# Nanobody substitutions against a Flavobacteriaceae Arm DNA-binding domain

The starting design is a nanobody that sits against a largely polar, loop-rich face of an Arm DNA-binding domain-containing protein from Flavobacteriaceae.

Target: MTSNAKIVLRKKPNKNGLYPLAIRISKNRHSNYHYIGHYIELEYWDEKNIRVRKSHPNAANLNNLLVKKLSEANKMLMDLQAEKTRFIIKSY

Starting design: EVQLQASGGGFVQPGGSLRLSCAASGATSNTYRMGWFRQAPGKEREFVSAIRVSGGTKHYYADSVKGRFTISRDNSKNTVYLQMNSLRAEDTATYYCAWIDKNNSYGYYDYWGQGTQVTVSS

Predicted starting complex, target first:
């Protein structure tokens, strides 16, 4: 599989000094970002464990949302791969 | 409903100091973020500094003010302060304070105070 999805915090803050949470979808060495509409302070991002730190007041809800969005992205990538395989077979 | 009163602006020479205050009333949460923003004529509003209270206290600064400005709070008065040292002409602006409730993660501030003018000029 040449595509993957990953939870990220984007490095550029908005004009209020807050950083957007997103799902990065990488395909064929190109990345696109799906923004989930939620923002945190940089210090609440756990880069090692790829999650919002428990010290954030909304950590549980944000991490649950991020897991849900990642699962949706992975499902979409799996469906596209299966569809691509069927198309190749039919073209013979 | 949170109401915010900003004060402490004035005229000061370059290199001088000012202390801004933002008093909050109607706040019911002990978990929040308060921020300072500024806007000069003809420019967009920009982030200056913020304090996050959530079990402990965390402080945030724009790069342009790090080392010169200090944000702090007084729990007994529900008031946040911005100590501004080594002021420069480019710090001239209307300064606003703003409030985020703990449950808002949409990247904007829910409540805004009236501005207080800071003018740094020879």
């Amino acid at each position: 599989m040449t595509s993957n999805a990953k939870i990220v915090l984007r490095k550029k803050p908005n004009k209020n000094g807050l950083y957007p949470l997103a799902i990065r979808i990488s395909k064929n060495r190109h990345s696109n970002y799906h923004y989930i509409g939620h923002y945190i302070e940089l210090e609440y991002w756990d880069e090692k464990n790829i999650r919002v730190r428990k010290s954030h007041p909304n950590a549980a809800n944000l991490n649950n949302l991020l897991v849900k969005k990642l699962s949706e992205a992975n499902k979409m990538l799996m469906d596209l791969q299966a569809e691509k395989t069927r198309f190749i077979i039919k073209s013979y | 409903e949170v109401q915010l009163q900003a004060s402490g602006g004035g005229f000061v020479q370059p290199g001088g100091s000012l202390r801004l205050s933002c008093a909050a009333s109607g706040a019911t949460s002990n978990t929040y973020r308060m921020g300072w923003f500024r806007q000069a004529p003809g420019k967009e509003r920009e982030f200056v500094s913020a304090i996050r209270v959530s079990g402990g206290t965390k402080h945030y600064y724009a790069d342009s003010v790090k080392g010169r400005f200090t944000i702090s709070r007084d729990n007994s008065k529900n008031t946040v302060y911005l100590q501004m040292n080594s002021l420069r002409a480019e710090d001239t602006a209307t300064y606003y304070c703003a409030w985020i409730d703990k449950n808002n993660s949409y990247g904007y501030y829910d409540y805004w105070g009236q501005g207080t003018q800071v003018t740094v000029s020879s």

Numbering is sequential along each chain, rather than by an antibody scheme. The binder's Arg33 (CDR1) and Arg52 (CDR2) form salt bridges with target Glu41. CDR3 runs along target Asn14, Asn16, His38 and Tyr39, while framework Phe37 and Phe47 flank target Asn16. All structures and binding effects here are computed, not measured, and may be mistaken.

## Ser105Thr + Gly107Asp

With Ser105Thr + Gly107Asp, the binder ends up with weaker predicted binding. In CDR3, Ser105 hydrogen-bonds to target His38 and the Tyr39 backbone, and Gly107's backbone bonds to target Asn14 and Asn16. The variant has no reliable pose, perhaps because aspartate crowds that close backbone approach.

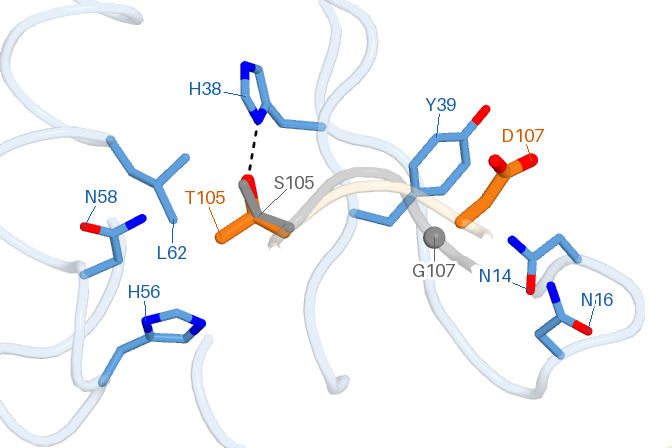
Ser105Thr + Gly107Asp near target Asn14, Asn16, His38 and Tyr39, with old side chains gray, new ones orange and target residues blue. Dashes in these pictures mark polar contacts in a single prediction; the text follows the consensus of the predictions, so the two can differ.

## Arg33Gly + Arg52Lys + Tyr109His

The Arg33Gly + Arg52Lys + Tyr109His variant, modelled with the target, seems a much weaker binder. Its placement is uncertain. Glycine removes one salt-bridge partner of target Glu41, lysine alters the other, and histidine shrinks the CDR3 ring against target Asn16.

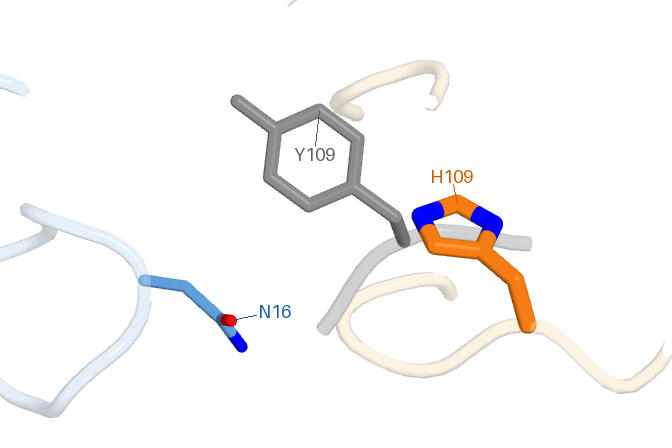
Tyr109His beside target Asn16, overlaid on the earlier pose.

## Lys58Val + Ser105His

Consider Lys58Val + Ser105His: predicted affinity falls sharply, and docking becomes unclear. Lys58 in CDR2 has no steady contact to lose, so suspicion falls on histidine, which may be too bulky for Ser105's place between target His38 and Leu62.

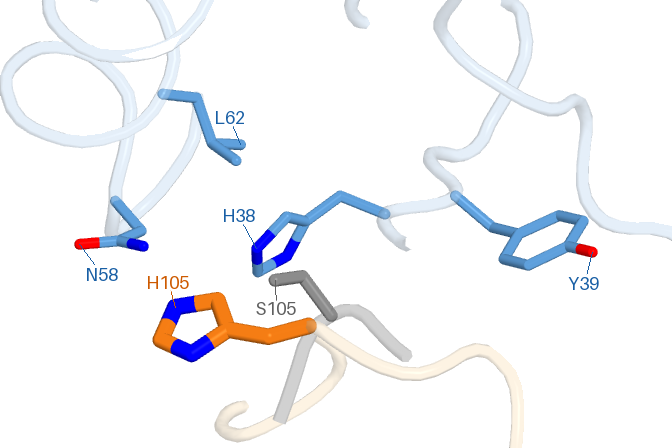
Ser105His among target His38, Tyr39 and Leu62.

## Arg33Tyr + Asn103Thr

Judged against the running best, the modelled hold of Arg33Tyr + Asn103Thr is far looser. No clear pose emerges. Asn103 in CDR3 only grazes target Asn58, so the likelier cost is neutral tyrosine's inability to form a salt bridge with target Glu41.

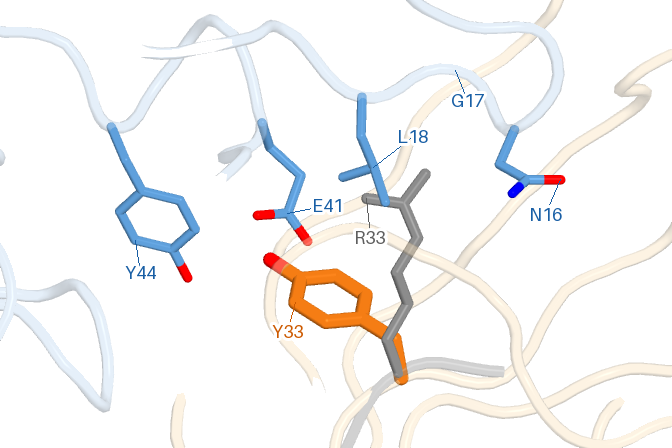
Arg33Tyr near target Leu18 and Glu41, overlaid on the earlier pose.

## Arg52Met + Tyr106Leu

As for Arg52Met + Tyr106Leu, predicted binding ends up much better. Met52 trades the salt bridge for packing against target Glu41 and stays against Tyr44. In CDR3, Leu106 only brushes target His38, where tyrosine rested.

Elsewhere, binder Arg33 and Tyr60 lose some packing but gain hydrogen bonds to target His56 and Tyr19, respectively. This resettling may explain the gain, though neither substitution can be credited alone. Both carry forward.

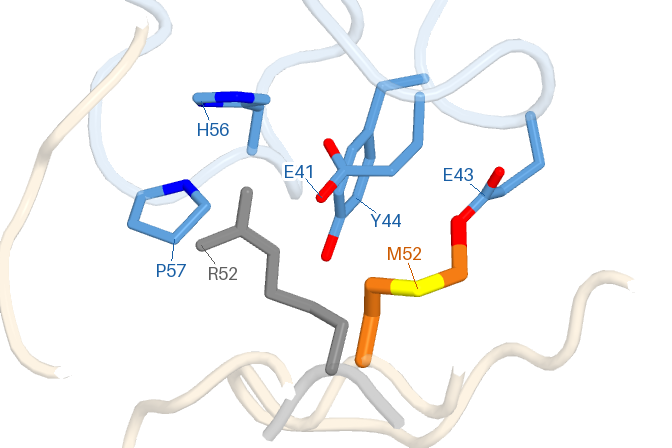
Arg52Met beside target Glu41 and Tyr44.

## Tyr32His + Met52Arg

Modelled in complex, Tyr32His + Met52Arg appears a far weaker binder. In CDR1, where Tyr32 has no steady contact, His32 bonds to target Glu41. Arg52 bonds to target Tyr44 without regaining its salt bridge. Binder Phe47 leaves target Asn16 and Gly17, and Arg33 loses target His56, which may outweigh the new bonds.

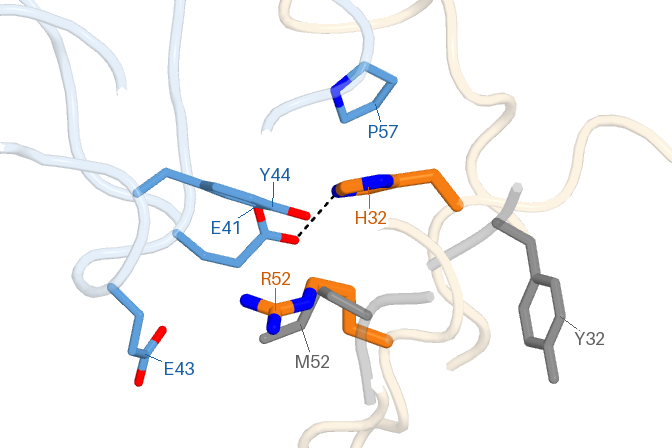
Tyr32His + Met52Arg near target Glu41, Tyr44 and Pro57.

## Met52Arg + Tyr108Glu + Tyr109Leu

Met52Arg + Tyr108Glu + Tyr109Leu greatly lowers predicted affinity. The binder finds no settled position. Besides replacing Met52's packing, the trial strips CDR3 of the rings beside target Asn16, where Tyr109 rests and Tyr108 skims. Glutamate and leucine may cover that flat amide poorly.

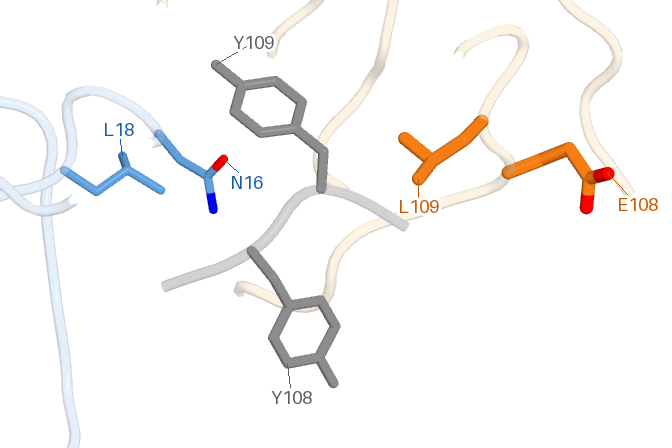
Tyr108Glu + Tyr109Leu near target Asn16 and Leu18, overlaid on the earlier pose.

## Met52Arg + Ile100Leu + Leu106Tyr

Against the running best, Met52Arg + Ile100Leu + Leu106Tyr has a firmer predicted hold. Arg52 now forms a salt bridge with target Glu43 and a hydrogen bond to Tyr44. Binder Tyr106 returns to target His38, and Tyr32 bonds to target Glu41, although Arg33 loses target His56.

All three carry forward, leaving Leu100 in CDR3 as the only difference from the start. It just reaches target Leu18, where isoleucine made no steady contact. That touch hardly explains the gain over the start, so leucine may act by reshaping the loop.

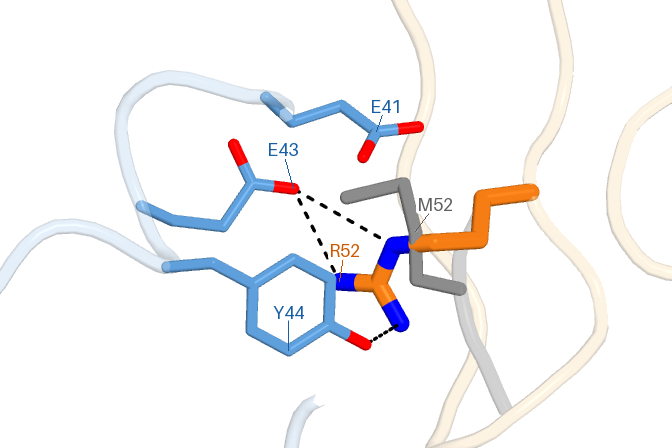
Met52Arg beside target Glu41, Glu43 and Tyr44.

## Tyr32His + Arg52Lys

With Tyr32His + Arg52Lys, computed binding ends up much worse. His32 keeps the bond to target Glu41, but Lys52, though still positive, loses the salt bridge to target Glu43. Arginine's broader head may be better at reaching both Glu43 and Tyr44. As in the earlier His32 variant, binder Phe47 leaves target Asn16.

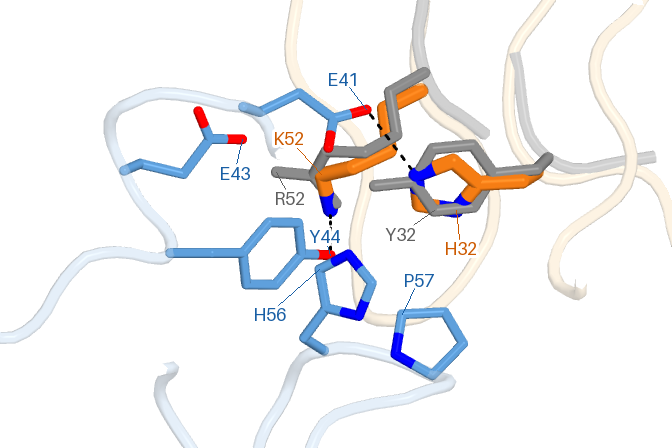
Tyr32His + Arg52Lys near target Glu41, Glu43 and Tyr44.

## Lys58Arg + Ser105Thr

The modelled Lys58Arg + Ser105Thr variant seems a stronger binder. Arg58 lies against target Glu43, as lysine does in the running best. Thr105 keeps serine's hydrogen bonds and its contact with target Leu62, and adds packing against target Asn58, plausibly through its extra methyl.

Both carry forward and share the credit. Threonine's showing here hints that Asp107 was the problem in the first trial.

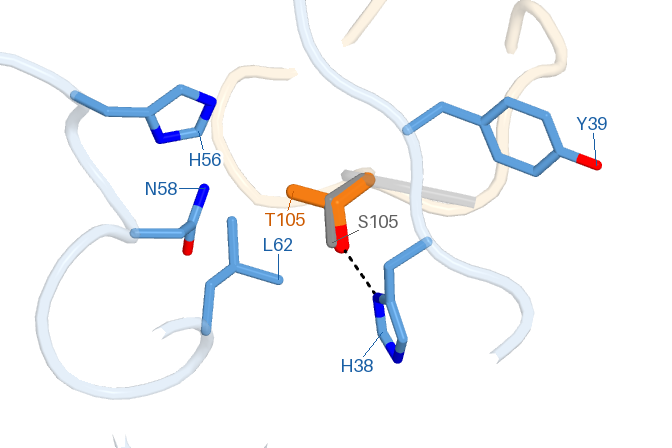
Ser105Thr among target His38, Tyr39, Asn58 and Leu62.

## Arg58His + Tyr109Val

Consider Arg58His + Tyr109Val: expected affinity drops steeply, and the pose is unresolved. Both side chains shorten, so histidine may fall short of target Glu43 and valine of target Asn16.

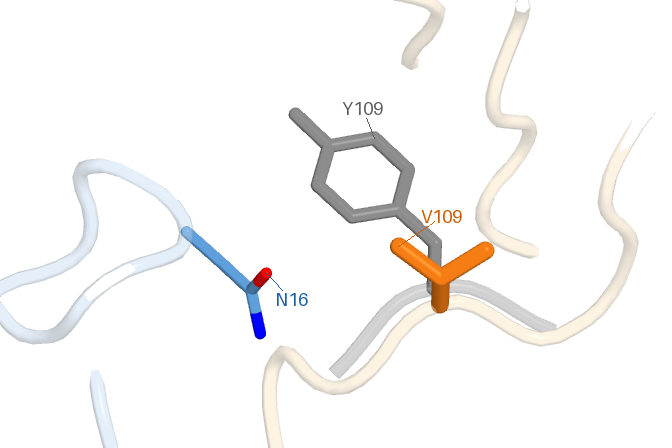
Tyr109Val beside target Asn16, overlaid on the earlier pose.

## Arg58Leu + Thr105Arg

Judged against the running best, Arg58Leu + Thr105Arg has a far looser predicted hold. It cannot be placed reliably. Leucine offers less reach toward target Glu43, and arginine probably overfills threonine's niche by target His38 and Leu62.

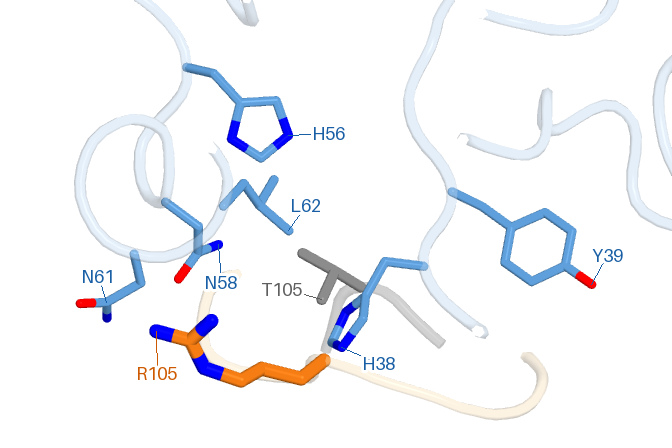
Thr105Arg near target His38, Asn58 and Leu62, overlaid on the earlier pose.

## Arg58Met + Tyr106Phe

As for Arg58Met + Tyr106Phe, the binder is predicted to bind about as well as before. Met58 still lies against target Glu43, and Phe106 against target His38. Arginine's charge and tyrosine's hydroxyl therefore look dispensable here, unless the effects cancel. The running best is unchanged.

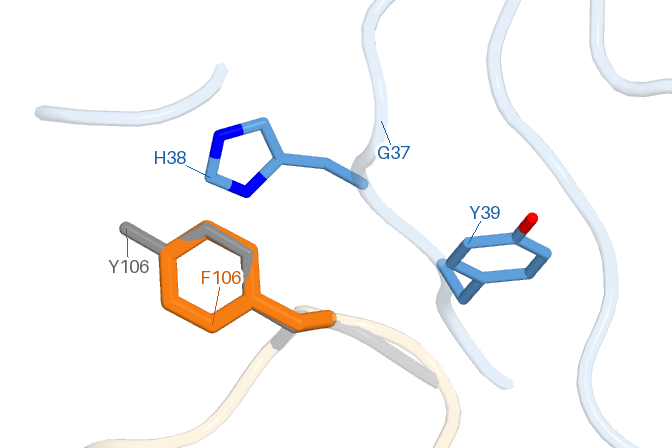
Tyr106Phe beside target Gly37, His38 and Tyr39.

## Gly107Tyr + Tyr108Asn

The Gly107Tyr + Tyr108Asn variant models as a much weaker binder. Its docking is ambiguous. Tyr108 only skims target Asn16, while a ring replacing Gly107 could push the backbone away from target Asn14 and Asn16.

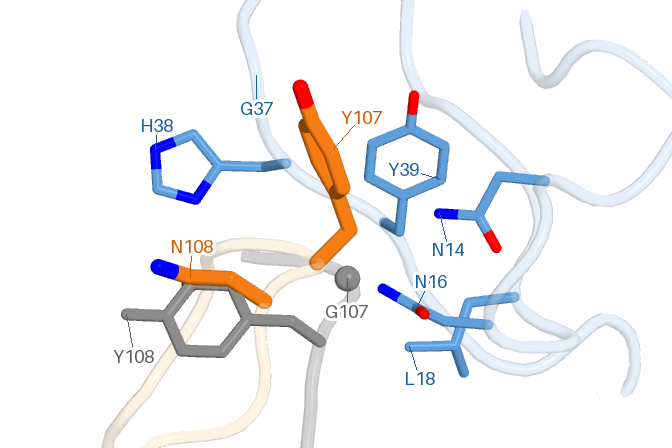
Gly107Tyr + Tyr108Asn near target Asn14, Asn16 and His38.

## Arg52Ile + Leu100Trp + Tyr109His

With Arg52Ile + Leu100Trp + Tyr109His, predicted affinity is greatly lowered. No dependable pose remains. Isoleucine cannot make arginine's bonds to target Glu43 and Tyr44, though Met52 did without them. Tryptophan may crowd target Leu18, and histidine offers target Asn16 a smaller ring.

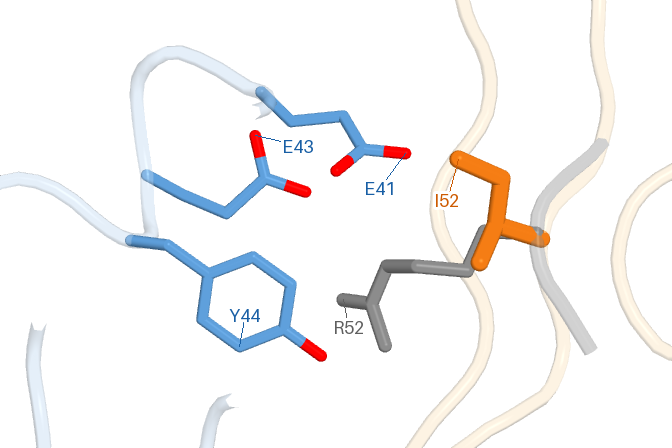
Arg52Ile near target Glu43 and Tyr44, overlaid on the earlier pose.

## Arg33Phe + Arg58Lys + Tyr108Asn

The computed hold of Arg33Phe + Arg58Lys + Tyr108Asn is far looser. The binder's position is uncertain. Lys58 served in earlier designs, which points toward the lost salt bridge between Arg33 and target Glu41, or the lost ring near target Asn16.

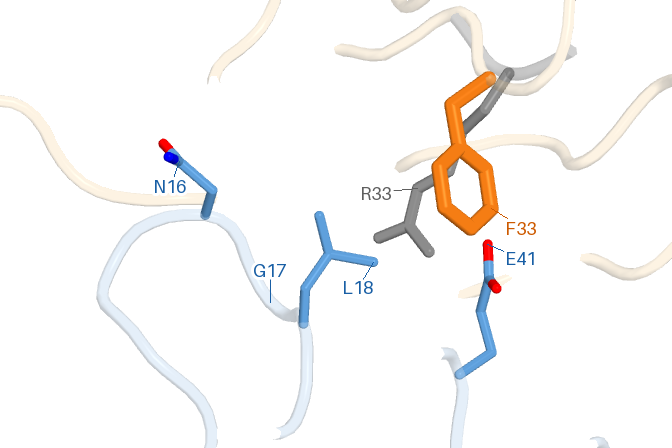
Arg33Phe near target Leu18 and Glu41, overlaid on the earlier pose.

## Ser54Gln + Thr105Gln

With Ser54Gln + Thr105Gln, predicted binding ends up much worse. The complex is poorly defined. Ser54 in CDR2 only grazes target Tyr44. Glutamine can hydrogen-bond, but may be too long to take over Thr105's bond to target His38.

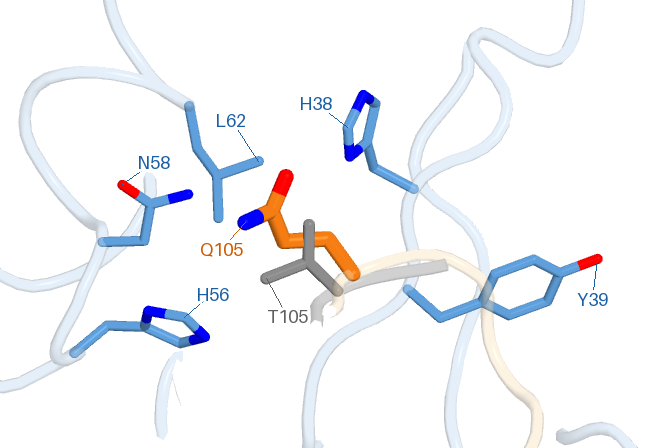
Thr105Gln among target His38, Tyr39, Asn58 and Leu62.

## The final design

The overall best carries Lys58Arg + Ile100Leu + Ser105Thr. It has a confidently modelled interface and is predicted to bind far better than the start.

Final design: EVQLQASGGGFVQPGGSLRLSCAASGATSNTYRMGWFRQAPGKEREFVSAIRVSGGTRHYYADSVKGRFTISRDNSKNTVYLQMNSLRAEDTATYYCAWLDKNNTYGYYDYWGQGTQVTVSS

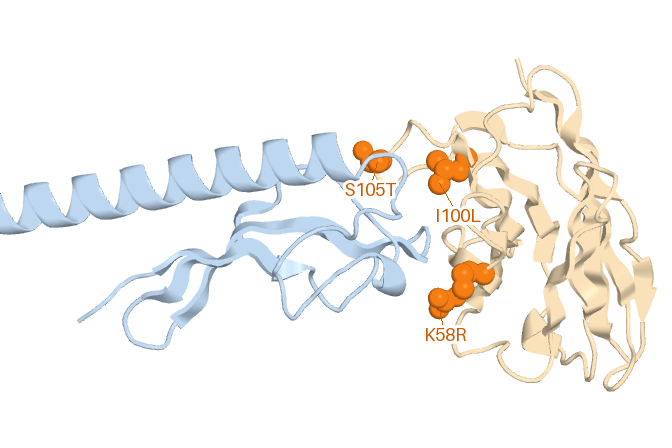
The final complex, with the target pale blue, the binder pale orange and side chains that differ from the start as orange spheres.

## What this target wants

At target Glu41, the predictions favor binder Arg33 for the salt bridge, with Tyr32 alongside. At target Glu43 and Tyr44, they favor Arg52, although methionine works in one background. Binder position 58 appears to suit a long, flexible side chain, charged or not.

In CDR3, they favor leucine at 100, a small hydroxyl-bearing residue at 105, and glycine at 107 for a close backbone approach. Tyrosine or phenylalanine suits 106, with leucine also tolerated. Target Asn16 is best left surrounded by binder Phe37, Phe47, Tyr108 and Tyr109.

The predictions argue against replacing Arg33, Gly107, Tyr108 or Tyr109, against histidine at 32, and against bulk at 105. Each warning rests on combined substitutions, so the blame on any single position is an inference.